Varying an antibody Fv against lysozyme

The target is lysozyme: MQLGPKGEALIKKWEGYSKDLGDGRVQAYPDPATGGAPWTIGWGSTGADIRKGTIWTREKAQARFTAHVGEFAAQVSKLLATTPTTQNQFDAMVSLAYNVGATNFAASTLLRKHRARDYAGAAGEFSRWNKAAGRVMAGLTKRRADEAKLYGTKS

The starting Fv is: VH: EVQLVQSGAEVKKPGESLKISCKGSGYTGERLVIGWVRQMPGKGLEWMGIIAFDNSYTRYSPSFQGQVTISADKSITTAYLQWSSLKASDTAMYYCARVFSFGMTRFFDLWGQGTLVTVSS VL: DIVMTQTPLSSPVTLGQPASISCRSSQSLVNGYWEDVLSWLQQRPGQPPRLLIYEAEVRESGVPDRFSGSGAGTDFTLKISRVEAEDVGVYYCMQFFQFPITFGGGTKVEIK

The predicted pose of the binder on its target:
Amino acid sequence: MQLGPKGEALIKKWEGYSKDLGDGRVQAYPDPATGGAPWTIGWGSTGADIRKGTIWTREKAQARFTAHVGEFAAQVSKLLATTPTTQNQFDAMVSLAYNVGATNFAASTLLRKHRARDYAGAAGEFSRWNKAAGRVMAGLTKRRADEAKLYGTKS
Amino acid sequence: EVQLVQSGAEVKKPGESLKISCKGSGYTGERLVIGWVRQMPGKGLEWMGIIAFDNSYTRYSPSFQGQVTISADKSITTAYLQWSSLKASDTAMYYCARVFSFGMTRFFDLWGQGTLVTVSS
Amino acid sequence: DIVMTQTPLSSPVTLGQPASISCRSSQSLVNGYWEDVLSWLQQRPGQPPRLLIYEAEVRESGVPDRFSGSGAGTDFTLKISRVEAEDVGVYYCMQFFQFPITFGGGTKVEIK
Repeated sequence: MQLGPKGEALIKKWEGYSKDLGDGRVQAYPDPATGGAPWTIGWGSTGADIRKGTIWTREKAQARFTAHVGEFAAQVSKLLATTPTTQNQFDAMVSLAYNVGATNFAASTLLRKHRARDYAGAAGEFSRWNKAAGRVMAGLTKRRADEAKLYGTKS
Repeated sequence: EVQLVQSGAEVKKPGESLKISCKGSGYTGERLVIGWVRQMPGKGLEWMGIIAFDNSYTRYSPSFQGQVTISADKSITTAYLQWSSLKASDTAMYYCARVFSFGMTRFFDLWGQGTLVTVSS
Repeated sequence: DIVMTQTPLSSPVTLGQPASISCRSSQSLVNGYWEDVLSWLQQRPGQPPRLLIYEAEVRESGVPDRFSGSGAGTDFTLKISRVEAEDVGVYYCMQFFQFPITFGGGTKVEIK
């Protein structure tokens, strides 16, 4: 399966588009805690080619986002195998995997319940992924709620 | 268990130099970012600046830029706040605090006990 | 610079009664991840500040559930549902949304 428009919009909502230069372009921004590396650009893009002063067009930011999210979509699709999965369920799970990492998603109780066709149980598992360094983060709680809502939306 | 332990109270005269310390104990390889906060007698809290231990990146509040020096020695997990020439108006309580950061959210999650600096003629 | 305005300056309360502290920022504290980058600190007499609430509404571990934070954008509230003697002190809101880091002026909670 491939990521649908609802999944793309959901990931972009929660990743943001930074640092906007006001004309559609974005500039790399530093780690907000220190003002230094690592540098991030666009919809959460990182990498060795991203450093102080890097500027991307919106088109380049979109292309890197599409490629990166496509890797996660491919990994999630492989993990689902032949499990009956709606586009909304797929999109929600890709959004989660994009945020928590494919390894953590692969080991999740959410994936186990989904593969067992326990869709109600799987929907309930999103809220468990709300911590960073042992702390509950309000932004993660809100993001998980959006993902769970998409997962449970029919058609 | 991580703690921030500050150096003891100081009594100084105007014109003297001073360097106070903030040591992270129980630190086990976590990235450490330390802020300094001043509290003048009977007043509120004022942010002075921060330092990141891993790359020595330092940021000063505009109000304190050029007034103090913030430094760190990562080999002993210690941050410093330093004056080259103290003034009576530097009489205050000075706190260090650890920055917690995740994504674009940040706050001071752990505070030192404070160092009282008294500067009198 | 983001100005943080706290009200009231002083909140004398009867033991067991609620207290409510307001903090207003001169601009929105919502980051690009829909998080309000606002925290609440407690400073008991003679003690360092202590984190109570982060991200406007999340209680730090070990903070009693009588403390709650609410609000978004520019208007935030700290509530103590039932004030206890140990709650006496000065409460500060703080933003770390952008540099420079700024604090509210403080609210003194005291027992009358």

All structures and binding effects described here are computed, so however plausible they seem, they are predictions and not measurements.

The first design changes H:Tyr57 to Asp, H:Phe102 to Tyr and L:Tyr33 to Asn. (H: and L: mark the heavy and light chains, each numbered sequentially; unprefixed residues belong to lysozyme.) In the starting Fv, H:Tyr57 lies against Thr34 and Gly35, H:Phe102 against Ala132, Met137 and Leu140, and L:Tyr33 against Trp14 and Glu15. Provided all three mutations are present, the predicted hold on lysozyme stays about the same. H:Tyr102 keeps the same neighbors, H:Asp57 hydrogen-bonds to the Ala37 backbone, and L:Asn33 only grazes Trp14 and Gly139, so gains and losses may cancel. The starting Fv remains the template, the best design so far, from which each new one is made and against which it is judged.

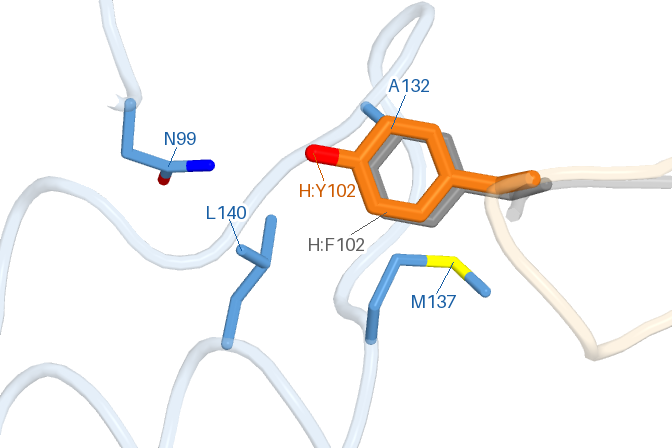
H:Phe102 to Tyr beside Asn99, Ala132, Met137 and Leu140, with the old side chain gray, the new one orange and lysozyme residues blue. Here and below, any dashes link polar atoms that lie close in one sampled model; the description keeps to bonds found in a majority of the models.

The second design changes H:Phe107 to Leu in CDR-H3, where the ring rests against Arg135. Predicted affinity following this mutation turns out far lower. No reliable bound arrangement emerges, but a flat ring may support the arginine in a way that branched leucine cannot.

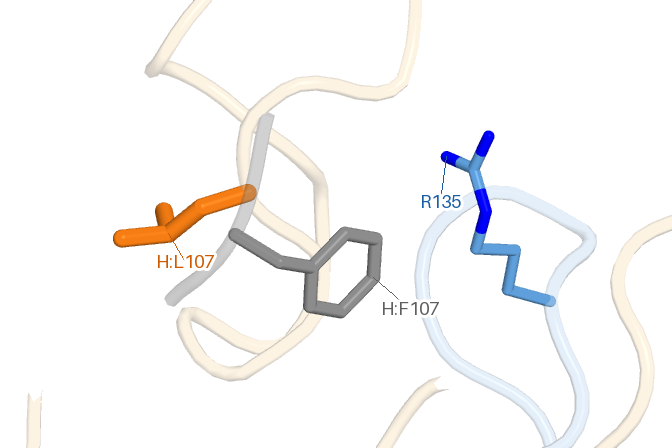
H:Phe107 to Leu beside Arg135, with the variant laid onto the template's pose.

The third design changes H:Gly103 to Asn, at a CDR-H3 position that just brushes Pro32. Checked in silico, it looks like a large downgrade. The complex is too uncertain for contacts to be read. The loop may need glycine's backbone freedom, or there may be no room for a side chain.

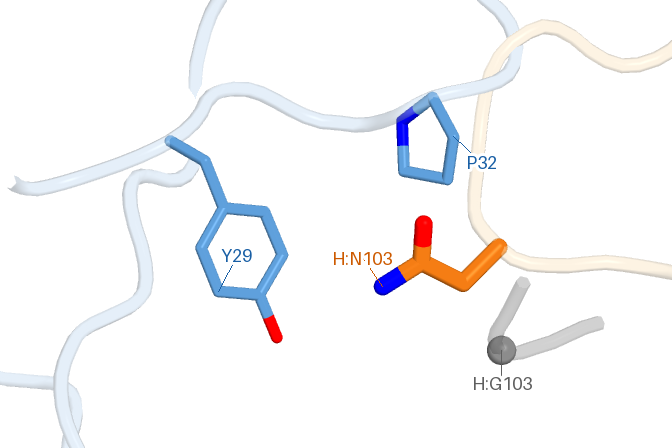
H:Gly103 to Asn near Tyr29 and Pro32, overlaid on the template's pose.

The fourth design combines H:Asn55 to Asp and H:Tyr57 to Glu in CDR-H2 with L:Tyr54 to Val in the framework. H:Asn55 has no lasting target contact, H:Tyr57 meets Thr34 and Gly35, and L:Tyr54 touches Arg135 and Val136, hydrogen-bonding to the latter's backbone. Provided these mutations are present, the hold is expected to loosen. The variant cannot be placed with confidence. Losing the contacts of both tyrosines is a plausible cause, though no single mutation can be blamed.

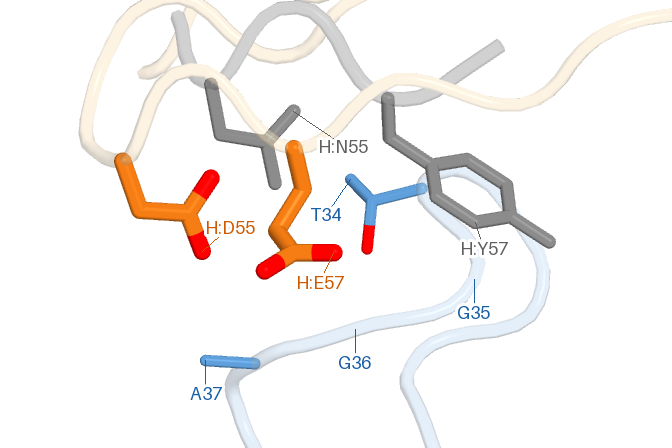
H:Tyr57 to Glu and H:Asn55 to Asp, with Thr34, Gly35, Gly36 and Ala37.

The fifth design changes L:Glu35 to Val in CDR-L1, where the glutamate lies against Gly139. Computed affinity following this mutation turns out higher, and the design becomes the template. The valine contacts Ala138 in the same helix. A compact nonpolar group probably suits this alanine and glycine surface better than a carboxylate, which is costly to withdraw from water.

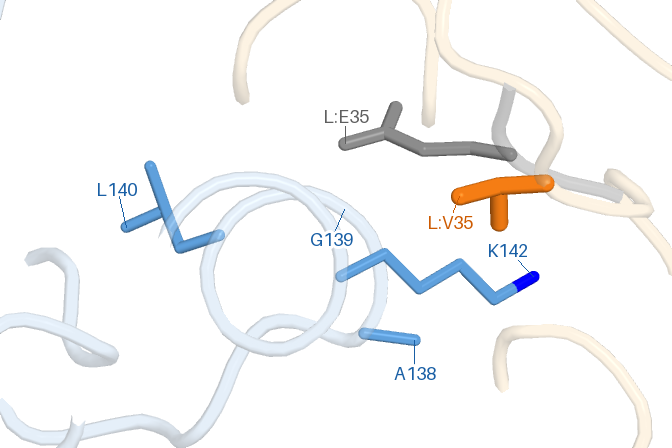
L:Glu35 to Val beside Ala138, Gly139, Leu140 and Lys142.

The sixth design changes the adjacent L:Trp34 to Gly. The tryptophan leans on Trp14, and its backbone hydrogen-bonds to Lys142. Checked in silico, this looks like an upgrade, and it is carried forward. The glycine scarcely reaches Lys142, but L:Tyr33 now hydrogen-bonds to the Trp14 backbone, and H:Arg59 to the backbones of Thr34 and Gly35. Contacts of H:Ala52 with Thr34 and of L:Tyr33 with Glu15 fade. Removing the bulky ring may let the whole Fv settle differently, which would explain changes as distant as CDR-H2.

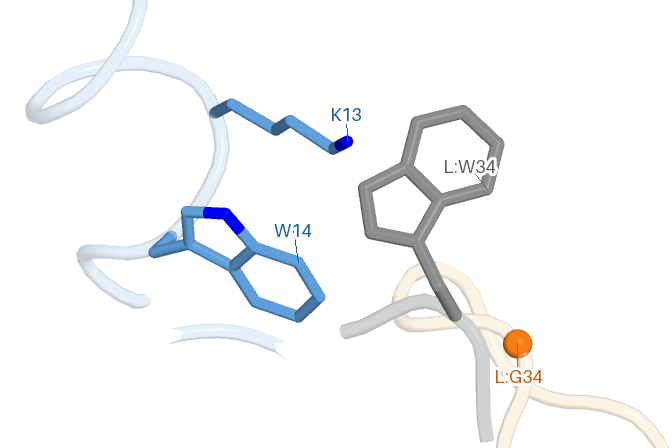
L:Trp34 to Gly beside Lys13 and Trp14.

The seventh design changes H:Phe102 to His, where CDR-H3 meets Ala132, Met137 and Leu140. Provided this mutation alone is added, the modelled hold loosens. Histidine keeps those neighbors, but Thr34 loses its contact with H:Val33 and its hydrogen bond from H:Arg59. Those losses, or the more polar ring on a nonpolar patch, may account for the decline in this setting.

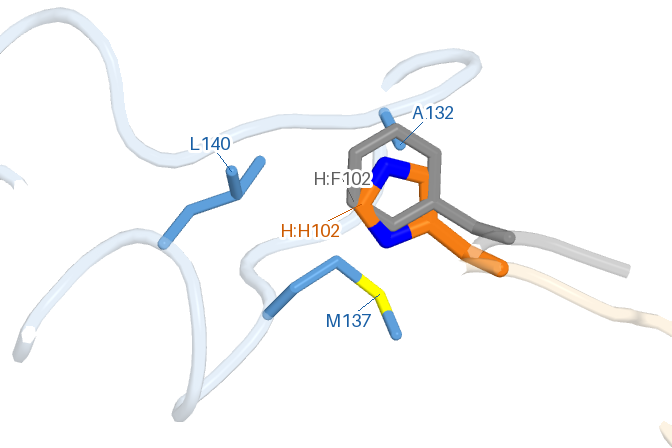
H:Phe102 to His among Ala132, Met137 and Leu140.

The eighth design changes H:Arg31 to Val in CDR-H1, where the template forms a salt bridge with lysozyme's Asp31. Predicted affinity following this mutation turns out far lower. The valine touches Thr34 and the Fv shifts, parting H:Val33 and H:Ile50 from Thr34, and H:Tyr57 from Gly36. The salt bridge probably positions the heavy chain along this loop, a job that a short, neutral side chain cannot do.

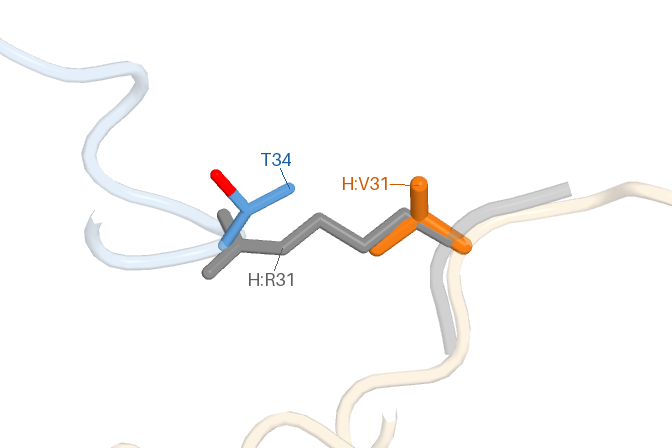
H:Arg31 to Val beside Thr34, with the template laid onto the new pose.

The ninth design combines H:Ile50 to Phe, L:Tyr54 to Ile and L:Phe96 to Met. H:Ile50 in CDR-H2 contacts Thr34, L:Tyr54 engages Arg135 and Val136, and L:Phe96 in CDR-L3 skims Ala33. Checked in silico, the set looks like a large downgrade. H:Phe50 and L:Met96 find no stable partner, while L:Ile54 keeps Arg135 but loses Val136. H:Arg59 also loses its hydrogen bonds to Thr34 and Gly35. New contacts elsewhere, such as H:Phe100 with Ala132, apparently fail to compensate, but each mutation's share is unknown.

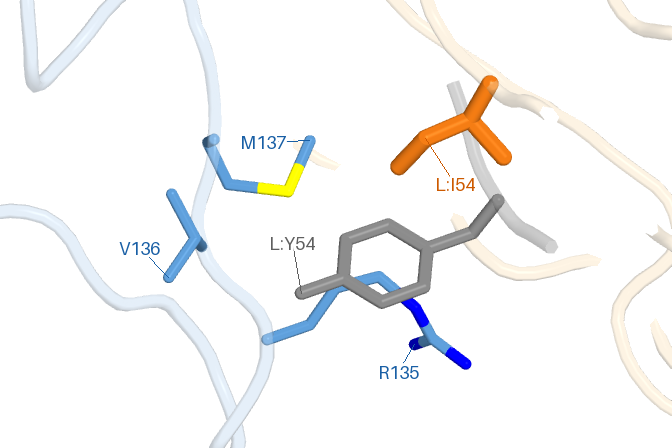
L:Tyr54 to Ile beside Arg135, Val136 and Met137.

The tenth design changes H:Ala52 to Asp in CDR-H2, where the alanine only lightly meets Thr34. Provided the aspartate is present, the predicted hold is about the same, and the template is retained. H:Asp52 makes fuller contact with Thr34 and H:Tyr57 reaches Ala37, but Thr34 loses H:Val33 and the hydrogen bond from H:Arg59. The exchange appears roughly even.

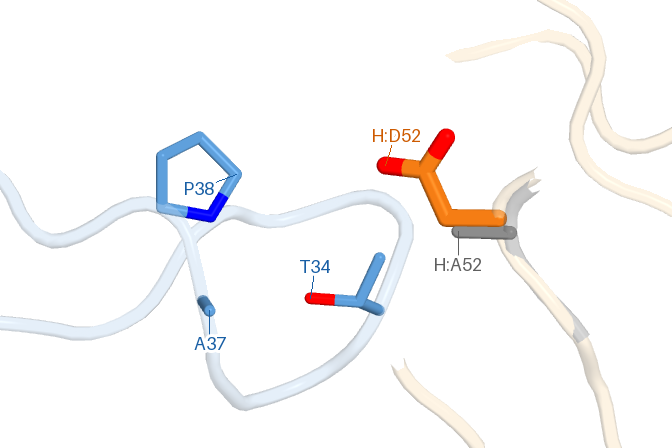
H:Ala52 to Asp near Thr34, Ala37 and Pro38.

The eleventh design changes H:Phe107 to Asn, replacing the ring that lies against Arg135. Modelled affinity following this mutation turns out far lower. The asparagine makes no persistent target contact, and H:Arg59 loses its bond to Thr34, although H:Thr105 gains Met137. Since both a nonpolar and a polar replacement fare poorly, the ring's size and flatness probably matter more than hydrophobicity alone.

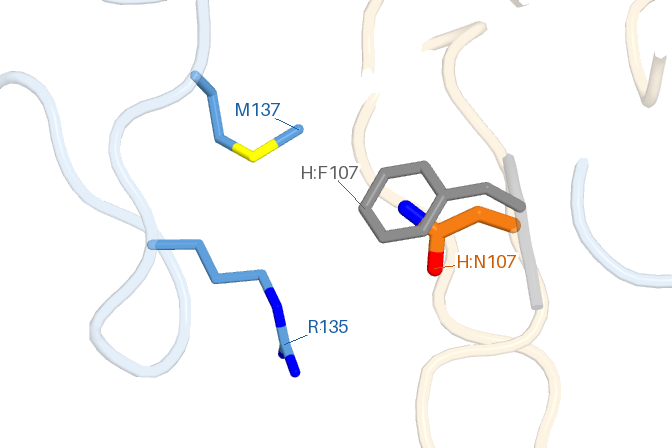
H:Phe107 to Asn beside Arg135 and Met137.

The twelfth design changes H:Phe100 to Tyr, L:Val35 to Tyr and L:Glu60 to Tyr. In the template, H:Phe100 contacts Ala133, Arg135 and Met137, L:Val35 contacts Ala138 and Lys142, and L:Glu60 in CDR-L2 forms a salt bridge with Arg135. Checked in silico, the combination looks like a large downgrade, and it yields no dependable picture of the complex. Tyrosine cannot preserve the salt bridge, and added bulk may crowd the other sites, but these effects cannot be separated.

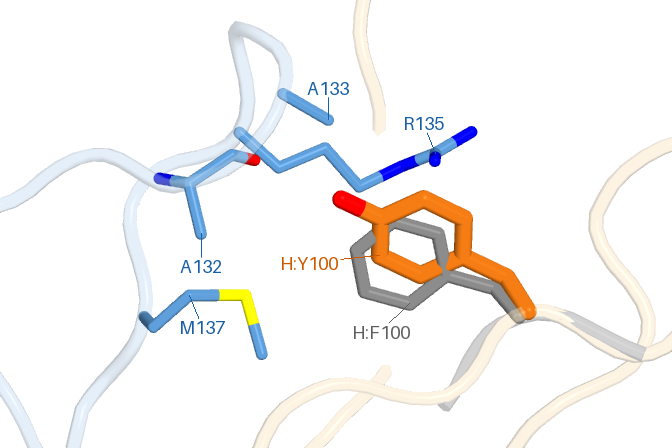
H:Phe100 to Tyr with Ala132, Ala133, Arg135 and Met137, overlaid on the template's pose.

The thirteenth design combines H:Phe102 to His, H:Arg106 to Asn and L:Gly32 to Pro. H:Phe102 sits against Ala132, Met137 and Leu140. H:Arg106 touches Pro32 and Ala33 and hydrogen-bonds to the Pro32 backbone, while L:Gly32 in CDR-L1 has no regular partner. Provided all three mutations are present, the hold is predicted to tighten, and this design becomes the template.

The histidine and asparagine keep their predecessors' contacts, and the proline adds none. Nearby, H:Phe100 gains Ala132, H:Met104 gains Pro32 and H:Thr105 gains Met137, while some contacts with Ala33 and Thr34 lapse. Because the histidine alone is unfavorable, the asparagine, the proline or both probably offset it or change its setting, perhaps by adjusting loop shape.

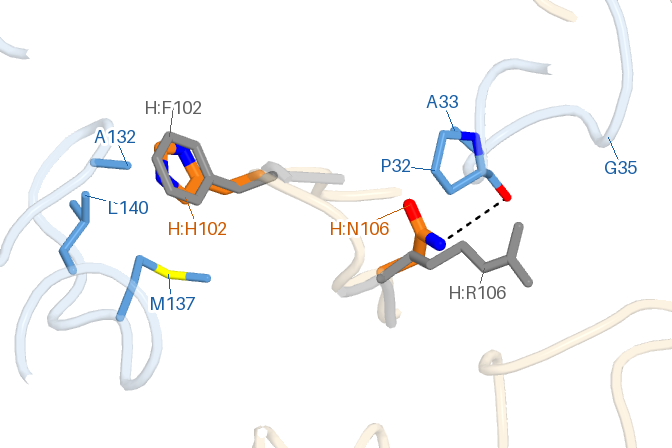
H:Phe102 to His and H:Arg106 to Asn, with Pro32, Ala33, Gly35, Ala132, Met137 and Leu140.

The fourteenth design changes L:Val58 to Ala in CDR-L2, where the valine makes only glancing contact with Val136. Predicted affinity following this mutation turns out higher, and the mutation is kept. The alanine has no consistent contact with lysozyme, and L:Glu55 loses its contact with Met137. The contacts do not explain the gain.

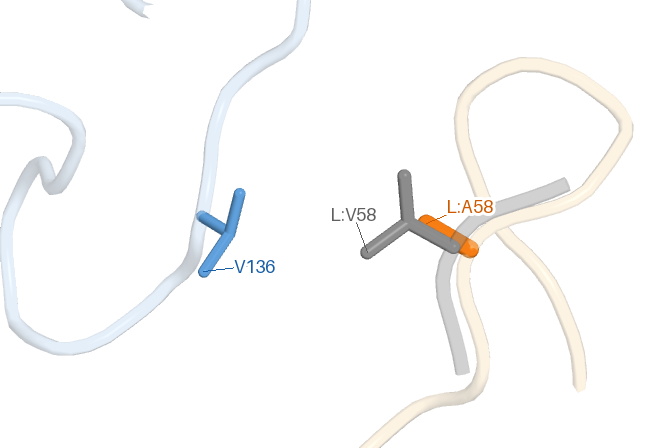
L:Val58 to Ala beside Val136.

This design is the best of the series and is predicted to bind far better than the starting Fv. It carries H:Phe102 to His, H:Arg106 to Asn, L:Gly32 to Pro, L:Trp34 to Gly, L:Glu35 to Val and L:Val58 to Ala.

Its sequence is: VH: EVQLVQSGAEVKKPGESLKISCKGSGYTGERLVIGWVRQMPGKGLEWMGIIAFDNSYTRYSPSFQGQVTISADKSITTAYLQWSSLKASDTAMYYCARVFSHGMTNFFDLWGQGTLVTVSS VL: DIVMTQTPLSSPVTLGQPASISCRSSQSLVNPYGVDVLSWLQQRPGQPPRLLIYEAEARESGVPDRFSGSGAGTDFTLKISRVEAEDVGVYYCMQFFQFPITFGGGTKVEIK

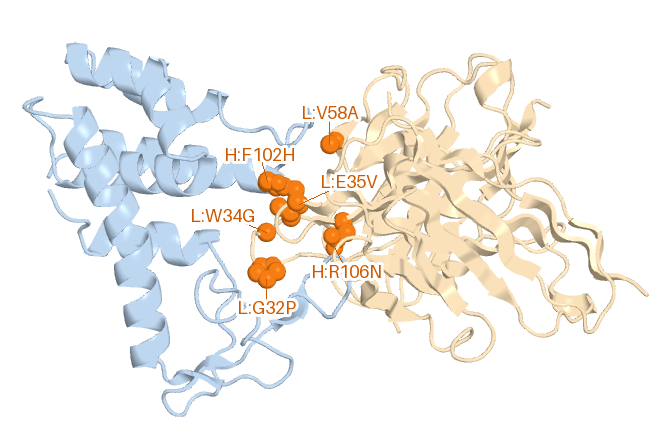
The final complex, with lysozyme pale blue, the Fv pale orange and side chains that differ from the start as orange spheres.

The predictions favor a binder that surrounds Arg135 with aromatic rings (H:Phe100, H:Phe107 and L:Tyr54) and carboxylates (H:Asp109 and L:Glu60). Beside this cluster, L:Tyr54 and L:Glu55 hydrogen-bond to the backbones of Val136 and Ala138, respectively. A ring at H:102 covers Ala132, Met137 and Leu140, with histidine favored only in the company of H:Asn106 and L:Pro32. Along the stretch from Asp31 to Ala37, the favored design has a positive charge at H:31, side chains at H:59 and H:106 that hydrogen-bond to the target's backbone, and close contact from H:Ile50, H:Tyr57, H:Met104, L:Phe96 and L:Phe99.

Elsewhere on the light chain, the predictions favor modest size: glycine at L:34, valine at L:35 and alanine at L:58, while L:Tyr33 meets Trp14 and L:Pro32 meets Tyr17. They argue most directly against removing the ring at H:107, giving up the salt bridge at H:31 or replacing H:Gly103 with asparagine. Replacing L:Tyr54 or L:Glu60 also looks risky, though that evidence comes only from combined mutations.